# Fitting a nanobody to a charged face of a MarR regulator

How should a binder grip a surface crowded with charge? Opposite charges attract, but burying them costs favorable interactions with water. That was the problem on this MarR family winged helix-turn-helix transcriptional regulator from Desulfogranum marinum, where an acidic helix runs beside strands bearing greasy and basic side chains.

All structures and binding effects here were computed from models, not measured.

Target: MRYDPFNSYTFFLVVAAKRVRERLHHKFLQAGYDISPEKYGMLVLLSRQEGMSQQSIADKFEISKVAAFKLITNLEKRGFVIRKPDQKDGRSKLVYLTEQGQDIYEKLIVLAQDNLNECGQGIDHEELKILKTTLRKIIDNSQK

Starting nanobody: EVQLVESGGGLVQAGGSLRLSCVASGITLSNKRLAWYRQPPGNERDWVATIGLQIILYADSVKGRFTVSRDNAKNTLYLQMNSLEPEDTATYYCWDRKHRIWGQGTLVTVSS

Predicted starting complex, target first:
């Protein structure tokens, strides 16, 4: 059978990602948090590994350094992160999560877990494990 | 000043269990955000678990096998590690977010 773009796994990846992201953002807004899923993801990363350079953050999220800078700047203006000079390399700055940033992250992750469970309703645990493994393979193949 | 001291590491057979301790001095651990990390030989330091103010989170690789807890009376953070696998071999560190300090680490070696 010939390739059908609207029945390809790549089409379904794009649609699923868009809808899950939009649902998550709406859930944050409904709870009174004006924070995009991308900024939430940055708070998650920093909650686990702070003291990261802007380049390391950009690499981890697979976005441009300019895009990472804009997200970090917005979070800094809101008091959720701070930038401090790297003592090992005084020309670079490292990004740290503030107490305010940790506070909002802990509220947002509860909403994100709810969204995850709701989007995954009717899908058993083993199917989700296979899905994650398959997605990791696709990600690896796409970066060759 | 503020210090974190990990202990309880050692050599254990695959499938076995260990309980790691992190004793704090110079700070009180109650109502603090704490974490466990590990550094496998020749690799980067990896996040294992977070003890937040109202939530406990685990890395997928350890979920269901590791449990964190704290004993405020002893000013101690614990990591109970069950069903250990060779891939769990690492130096384990506790970390205090507020003071951004690391302990010295305790080595866990899991033999097959």
């Amino acid at each position: 059978m010939r390739y059908d773009p609207f029945n390809s796994y790549t089409f379904f990846l794009v649609v699923a990602a868009k809808r899950v992201r939009e649902r998550l953002h709406h859930k944050f807004l409904q709870a009174g948090y004006d924070i995009s899923p991308e900024k939430y993801g940055m708070l998650v990363l920093l909650s686990r590994q702070e003291g990261m350079s802007q380049q390391s953050i950009a690499d981890k999220f697979e976005i441009s350094k300019v895009a990472a800078f804009k997200l970090i700047t917005n979070l800094e203006k809101r008091g959720f992160v701070i930038r401090k000079p790297d003592q090992k390399d005084g020309r670079s700055k490292l990004v740290y999560l503030t107490e305010q940033g940790q506070d909002i992250y802990e509220k947002l992750i509860v909403l994100a877990q709810d969204n995850l469970n709701e989007c995954g309703q009717g899908i058993d645990h083993e199917e989700l494990k296979i899905l994650k493994t398959t997605l990791r393979k696709i990600i690896d193949n796409s970066q060759k | 000043e503020v210090q974190l001291v990990e202990s309880g590491g050692g050599l254990v057979q695959a499938g076995g269990s260990l309980r790691l301790s992190c004793v704090a001095s110079g700070i009180t651990l109650s109502n603090k955000r704490l974490a466990w990390y590990r550094q496998p030989p020749g690799n980067e330091r990896d996040w294992v678990a977070t003890i937040g103010l109202q939530i406990i989170l685990y890395a997928d690789s350890v979920k269901g096998r590791f449990t964190v807890s704290r004993d405020n009376a002893k000013n101690t953070l614990y990591l109970q590690m069950n069903s250990l696998e060779p891939e769990d071999t690492a130096t384990y560190y506790c970390w205090d977010r507020k003071h951004r300090i690391w302990g010295q680490g305790t080595l866990v070696t899991v033999s097959s």

Numbering is sequential along each chain, with no antibody scheme. Each mutant was built on the best design so far, called the reference.

## 1. G52D

Binder G52, in CDR2, grazed target E106. Basically, G52D pushed predicted binding sharply downward, and no reliable pose emerged. Aspartate probably added unwelcome bulk and negative charge beside the glutamate.

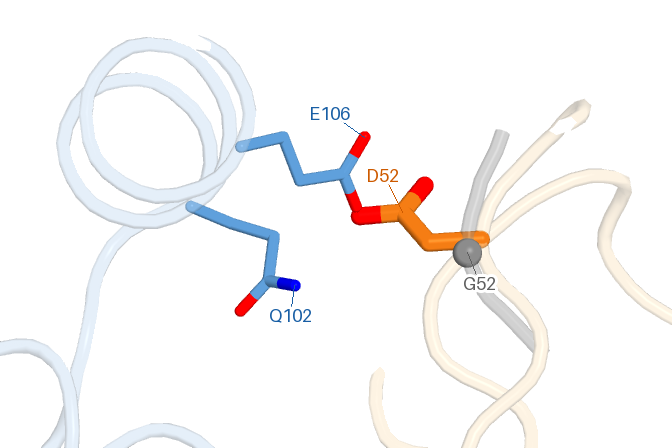
G52D overlaid on the earlier pose near target Q102 and E106, with the old side chain gray, the new one orange and target residues blue. Dashes in these pictures mark polar contacts in a single prediction; the text counts only contacts that most of the models share.

## 2. R33N, Q54Y and R100F

In CDR1, binder R33 formed salt bridges with target E99, D103 and E106, while Q54 brushed target E106. In CDR3, R100 paired with target E50 but sat near the like-charged K84. This mutant's predicted binding was enhanced, and it became the reference.

N33 hydrogen-bonded to target D103, and binder K32 gained a salt bridge there. Y54 lay against target D103, E106 and K107, and F100 against target I82, K84 and Y96. Broad rings and relief of charge repulsion may have outweighed the lost ion pairs, though no substitution was tested alone.

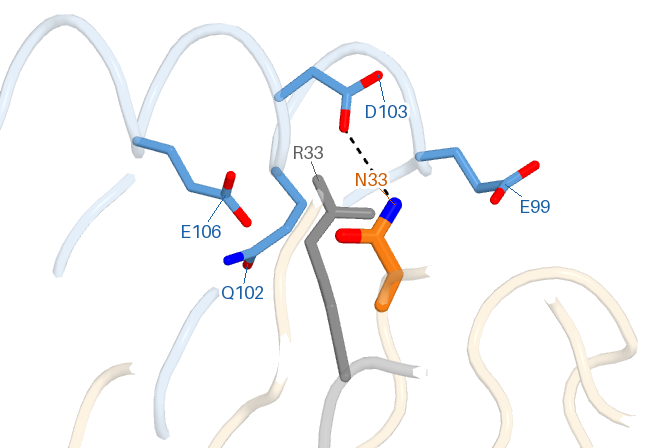
R33N with target E99, Q102, D103 and E106.

## 3. T50S and W95Q

Binder T50 skimmed target Q102, and W95 covered and hydrogen-bonded to target E50. In this variant, the modelled bond with the target was far weaker than in the reference. No pose was dependable, perhaps because glutamine could not replace the tryptophan's flat surface, though T50S may have contributed.

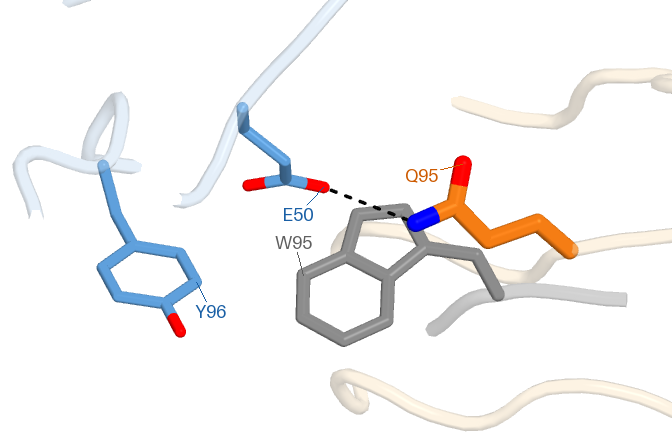
W95Q with target E50 and Y96.

## 4. N33R, Y54R and K98R

Binder N33 touched target Q102 and D103, Y54 lay along the acidic helix, and K98 rested on target E99. With these arginines engineered in, the target was predicted to find a looser partner.

R33 and R54 both formed salt bridges, and R98 stayed on target E99. However, R54 approached the positive target K107, and binder K32 and L53 lost their hold on target D103. The extra ion pairs apparently did not repay those costs.

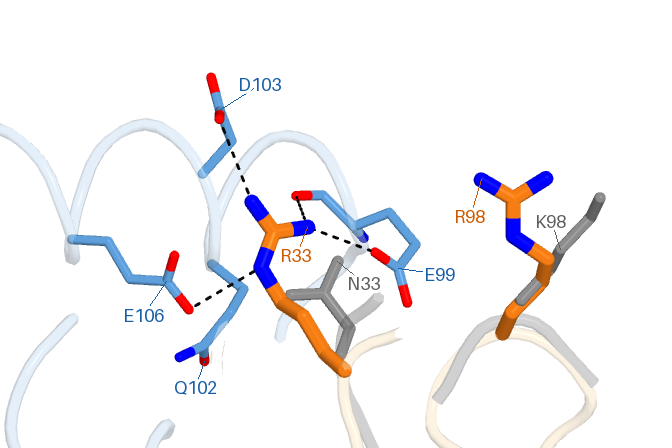
N33R and K98R with target E99, Q102, D103 and E106.

## 5. N33R and Y54R

Here the same helix contacts, binder N33 and Y54, were replaced while K98 stayed. Predicted affinity was much lower than the reference's.

R33 regained its salt bridges, but R54 hardly reached the target, and binder K32 and L53 again let go of target D103. Comparison with mutant 4 suggests that K98R had softened the damage.

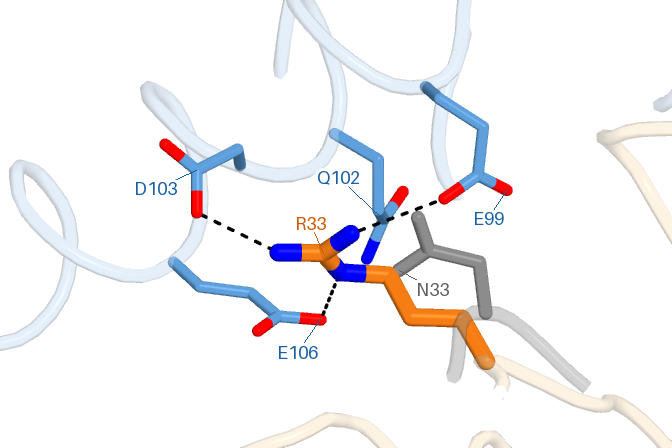
N33R with target E99, Q102, D103 and E106.

## 6. K32R, L53G and F100K

Binder K32 and L53 both met target D103, and F100 covered the strand patch of target I82, K84 and Y96. Together, the substitutions drove predicted binding steeply down, leaving no credible pose. Glycine may have loosened CDR2, and lysine would have put positive charge back beside target K84.

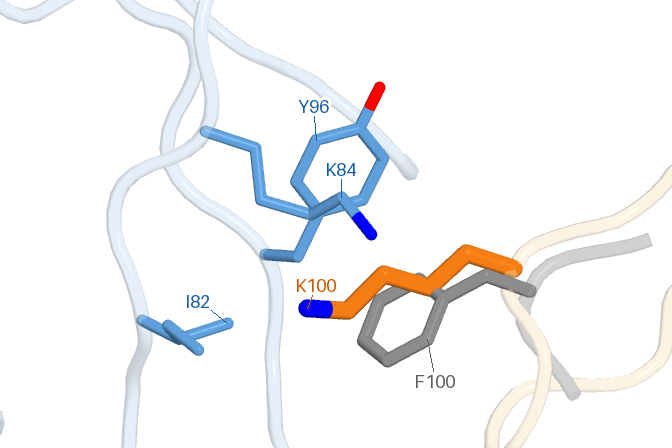
F100K overlaid on the earlier pose with target I82, K84 and Y96.

## 7. K32Y and L57F

Binder K32 paired with target D103, while L57 lightly touched target Q102, Y105 and I109. Predicted binding was roughly preserved, and the reference stayed.

Y32 found no lasting contact, whereas F57 settled against target Y105 and E106. Binder F100 also slipped off target I82. Gains and losses may have cancelled.

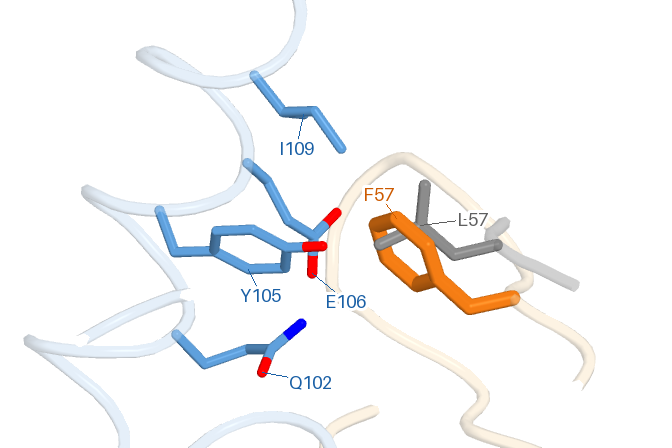
L57F with target Q102, Y105, E106 and I109.

## 8. L57I

This substitution changed only the branching of binder L57, at the fringe of target Y105 and I109. The modelled bond was weaker than in the reference.

I57 leaned on target Y105, but binder Y54 lost its packing against target D103. Branching closer to the backbone may have nudged CDR2 out of place.

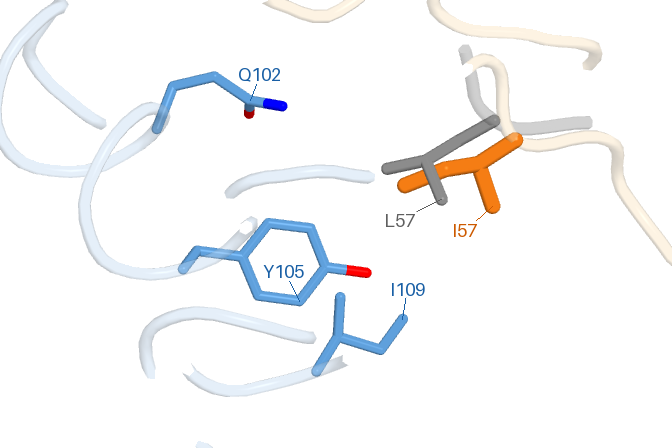
L57I with target Q102, Y105 and I109.

## 9. N33G, T50V and G52L

Binder N33 hydrogen-bonded to target D103, while T50 and G52 sat at the edges of target Q102 and E106. The target was predicted to find this mutant a much looser partner, with no settled pose. As in mutant 1, position 52 may have lacked room, although removing the asparagine could also have mattered.

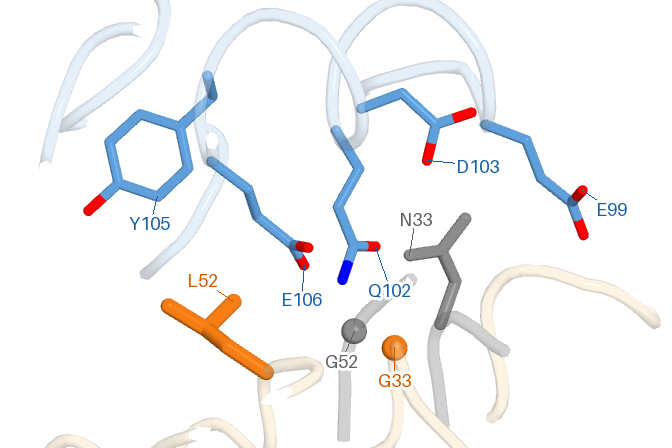
N33G and G52L with target E99, Q102, D103 and E106.

## 10. K32H and K98T

These binder lysines faced target D103 and E99, respectively. Computed affinity fell far below the reference's, and the pose was uncertain. Removing both positive charges plausibly weakened attraction to the acidic helix.

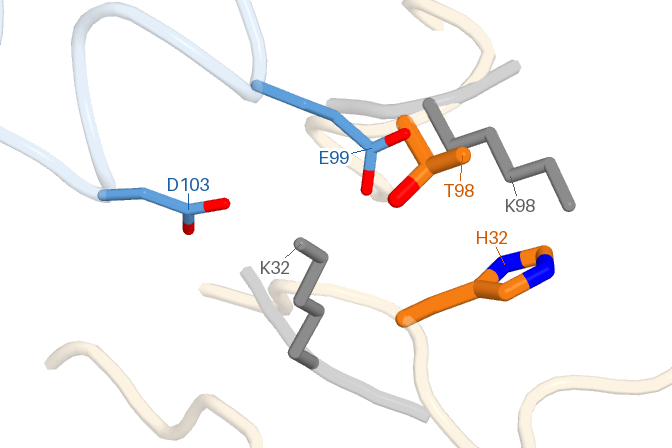
K32H and K98T overlaid on the earlier pose with target E99 and D103.

## 11. K32R, Y54E and K98P

Binder K32, Y54 and K98 spanned the target helix from E99 to K107. Basically, the combination sent predicted binding far downward. No trustworthy pose remained, possibly because glutamate faced target D103 and E106 while proline constrained CDR3.

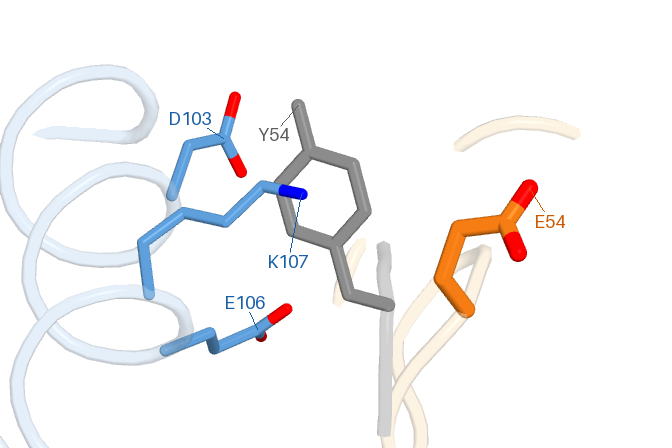
Y54E overlaid on the earlier pose with target D103, E106 and K107.

## 12. N31T and F100Y

Binder N31 had no persistent target contact, and F100 sat on the strand patch. Predicted binding was enhanced, making this mutant the reference.

T31 also stayed clear, and Y100 kept the same neighbors. Binder N33 gained a hydrogen bond to target E99, and binder I55 a backbone hydrogen bond to target E106. The pair may have subtly reseated the loops, but the contacts do not reveal which substitution helped.

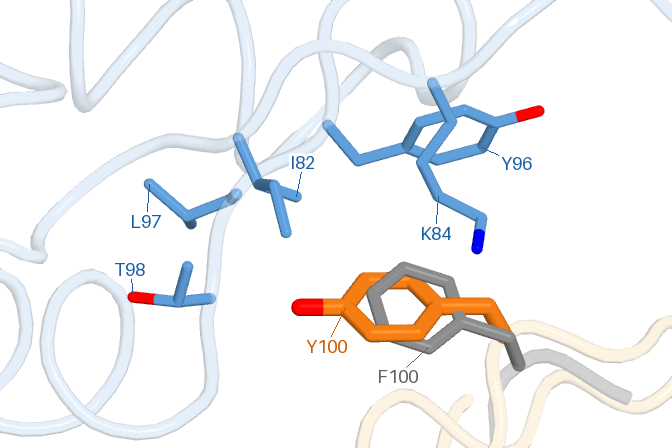
F100Y with target I82, K84 and Y96.

## 13. T50L, I55H and R97Y

Binder T50 bordered target Q102, and I55 held target E106. Binder R97 formed a salt bridge with target E50 and a hydrogen bond with target Q102. This variant's modelled bond was far weaker, with no convincing pose. Losing the arginine's network is one plausible cause.

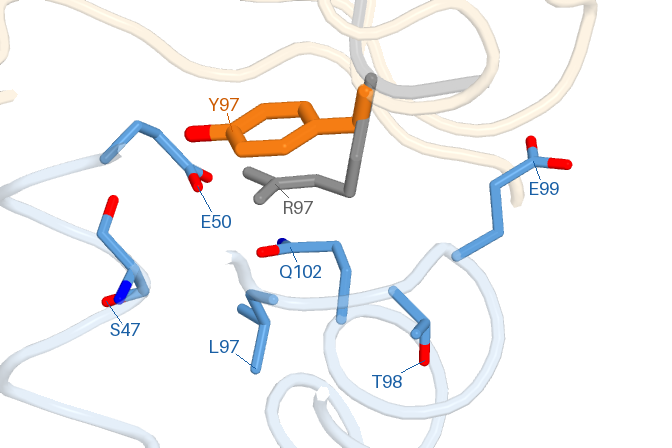
R97Y overlaid on the earlier pose with target E50, L97, T98 and Q102.

## 14. G52T, Y54E and L57R

In CDR2, G52 and Y54 adjoined target E106, while L57 skirted target Y105 and I109. The target was expected to find this a far looser partner, and no pose could be trusted. Crowding at 52, acid against acid at 54 and charge beside a greasy edge at 57 were all possible culprits.

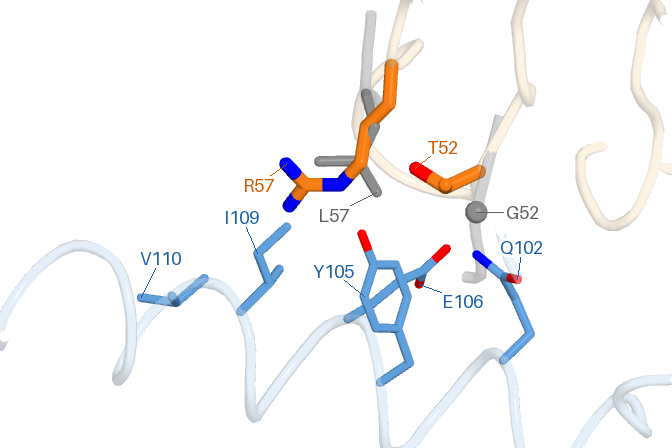
G52T and L57R with target Q102, Y105, E106 and I109.

## 15. L53F, L57Y and Y100K

Binder L53 rested on target D103, L57 lay near target Y105, and Y100 covered the strands. Predicted affinity was much lower, and the pose was unresolved. Lysine again replaced a ring beside target K84, though the bulkier CDR2 could share the blame.

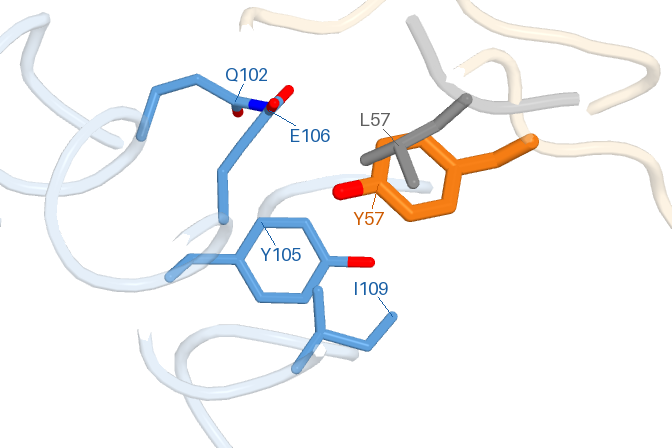
L57Y with target Q102, Y105, E106 and I109.

## 16. L57H and Y100R

Binder L57 and Y100 touched the target's helix and strands, respectively. These substitutions pushed predicted binding strongly downward, without a reliable pose. Arginine probably revived the repulsion with target K84, but its effect was not separated from the histidine's.

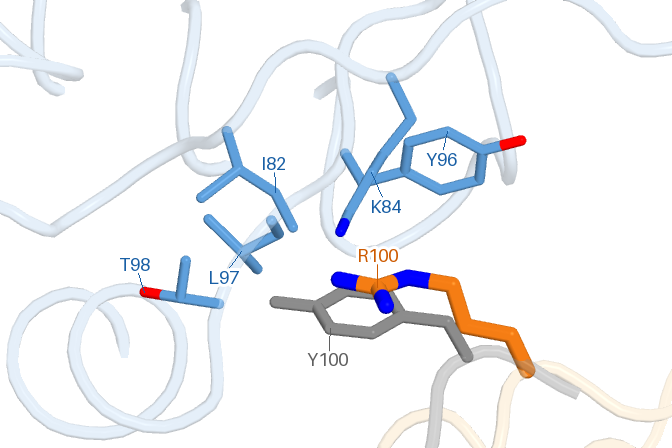
Y100R with target I82, K84 and Y96.

## 17. T50D, L53I and Y100H

Binder T50 neighbored target Q102, L53 met target D103, and Y100 lay on the strand patch. Predicted binding was greatly diminished, and the pose was doubtful. Aspartate brought negative charge toward an acidic face, and histidine may have been too small and polar to replace tyrosine.

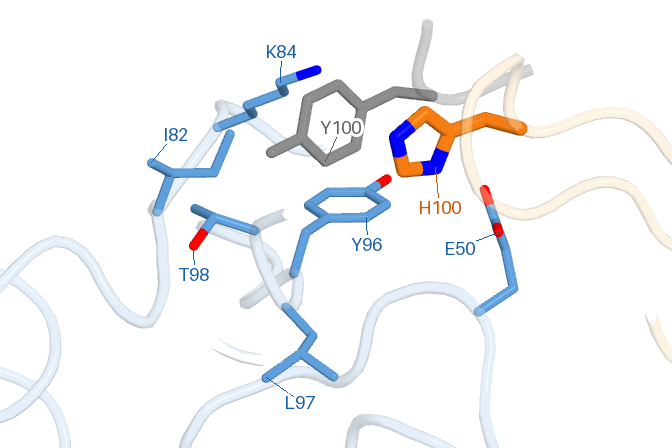
Y100H with target I82, K84 and Y96.

## 18. L53K

Binder L53 pressed against target D103, and its backbone hydrogen-bonded to target E106. With lysine there, the modelled bond was stronger than in the reference, and the substitution was kept.

K53 preserved both interactions, while binder K32 lost its salt bridge to target D103. The contacts alone do not explain the gain. Lysine may have retained the packing through its hydrocarbon stem while adding general attraction to the acidic helix.

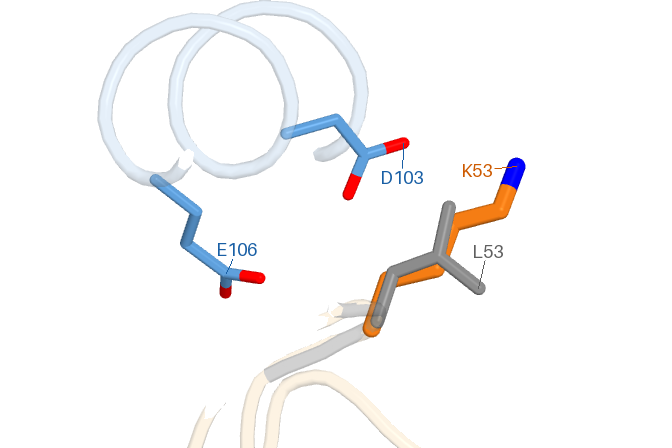
L53K with target D103 and E106.

## What the predictions favor

Mutant 18 was the best overall, with a confidently modelled interface and far better predicted binding than the start. It carried N31T, R33N, L53K, Q54Y and R100Y.

Final nanobody: EVQLVESGGGLVQAGGSLRLSCVASGITLSTKNLAWYRQPPGNERDWVATIGKYIILYADSVKGRFTVSRDNAKNTLYLQMNSLEPEDTATYYCWDRKHYIWGQGTLVTVSS

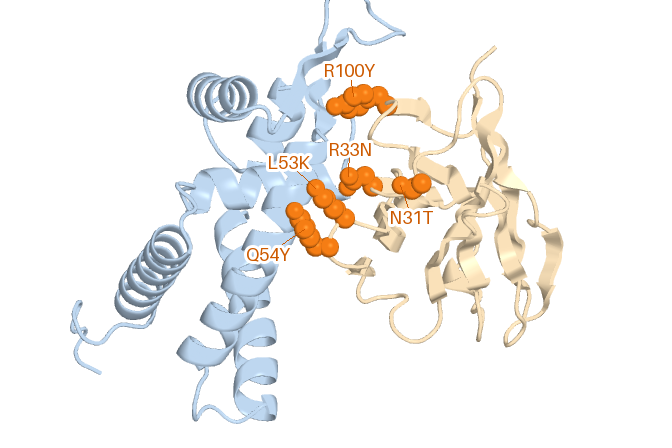
The final complex, with the target pale blue, the binder pale orange and side chains that differ from the start as orange spheres.

Along the target's E99–K107 helix, the predictions favor a compact polar residue at binder position 33, lysine at 53 and an aromatic ring at 54. The backbone of binder residues 53–55 hydrogen-bonds to target E106, and binder K98 rests on target E99. Over target I82, K84 and Y96, they favor tyrosine or phenylalanine at binder position 100.

The retained anchors were binder W95 and R97 around target E50, and framework Y37 and W47 against target R48. None was changed alone, so their individual worth is uncertain.

The predictions argue against enlarging binder G52, adding acids to CDR2, placing isoleucine at 57 or putting positive charge at 100, though much of that evidence came from combined substitutions. Even on this acidic site, arginines at 33 and 54 fared worse in the models than asparagine and tyrosine, despite forming salt bridges.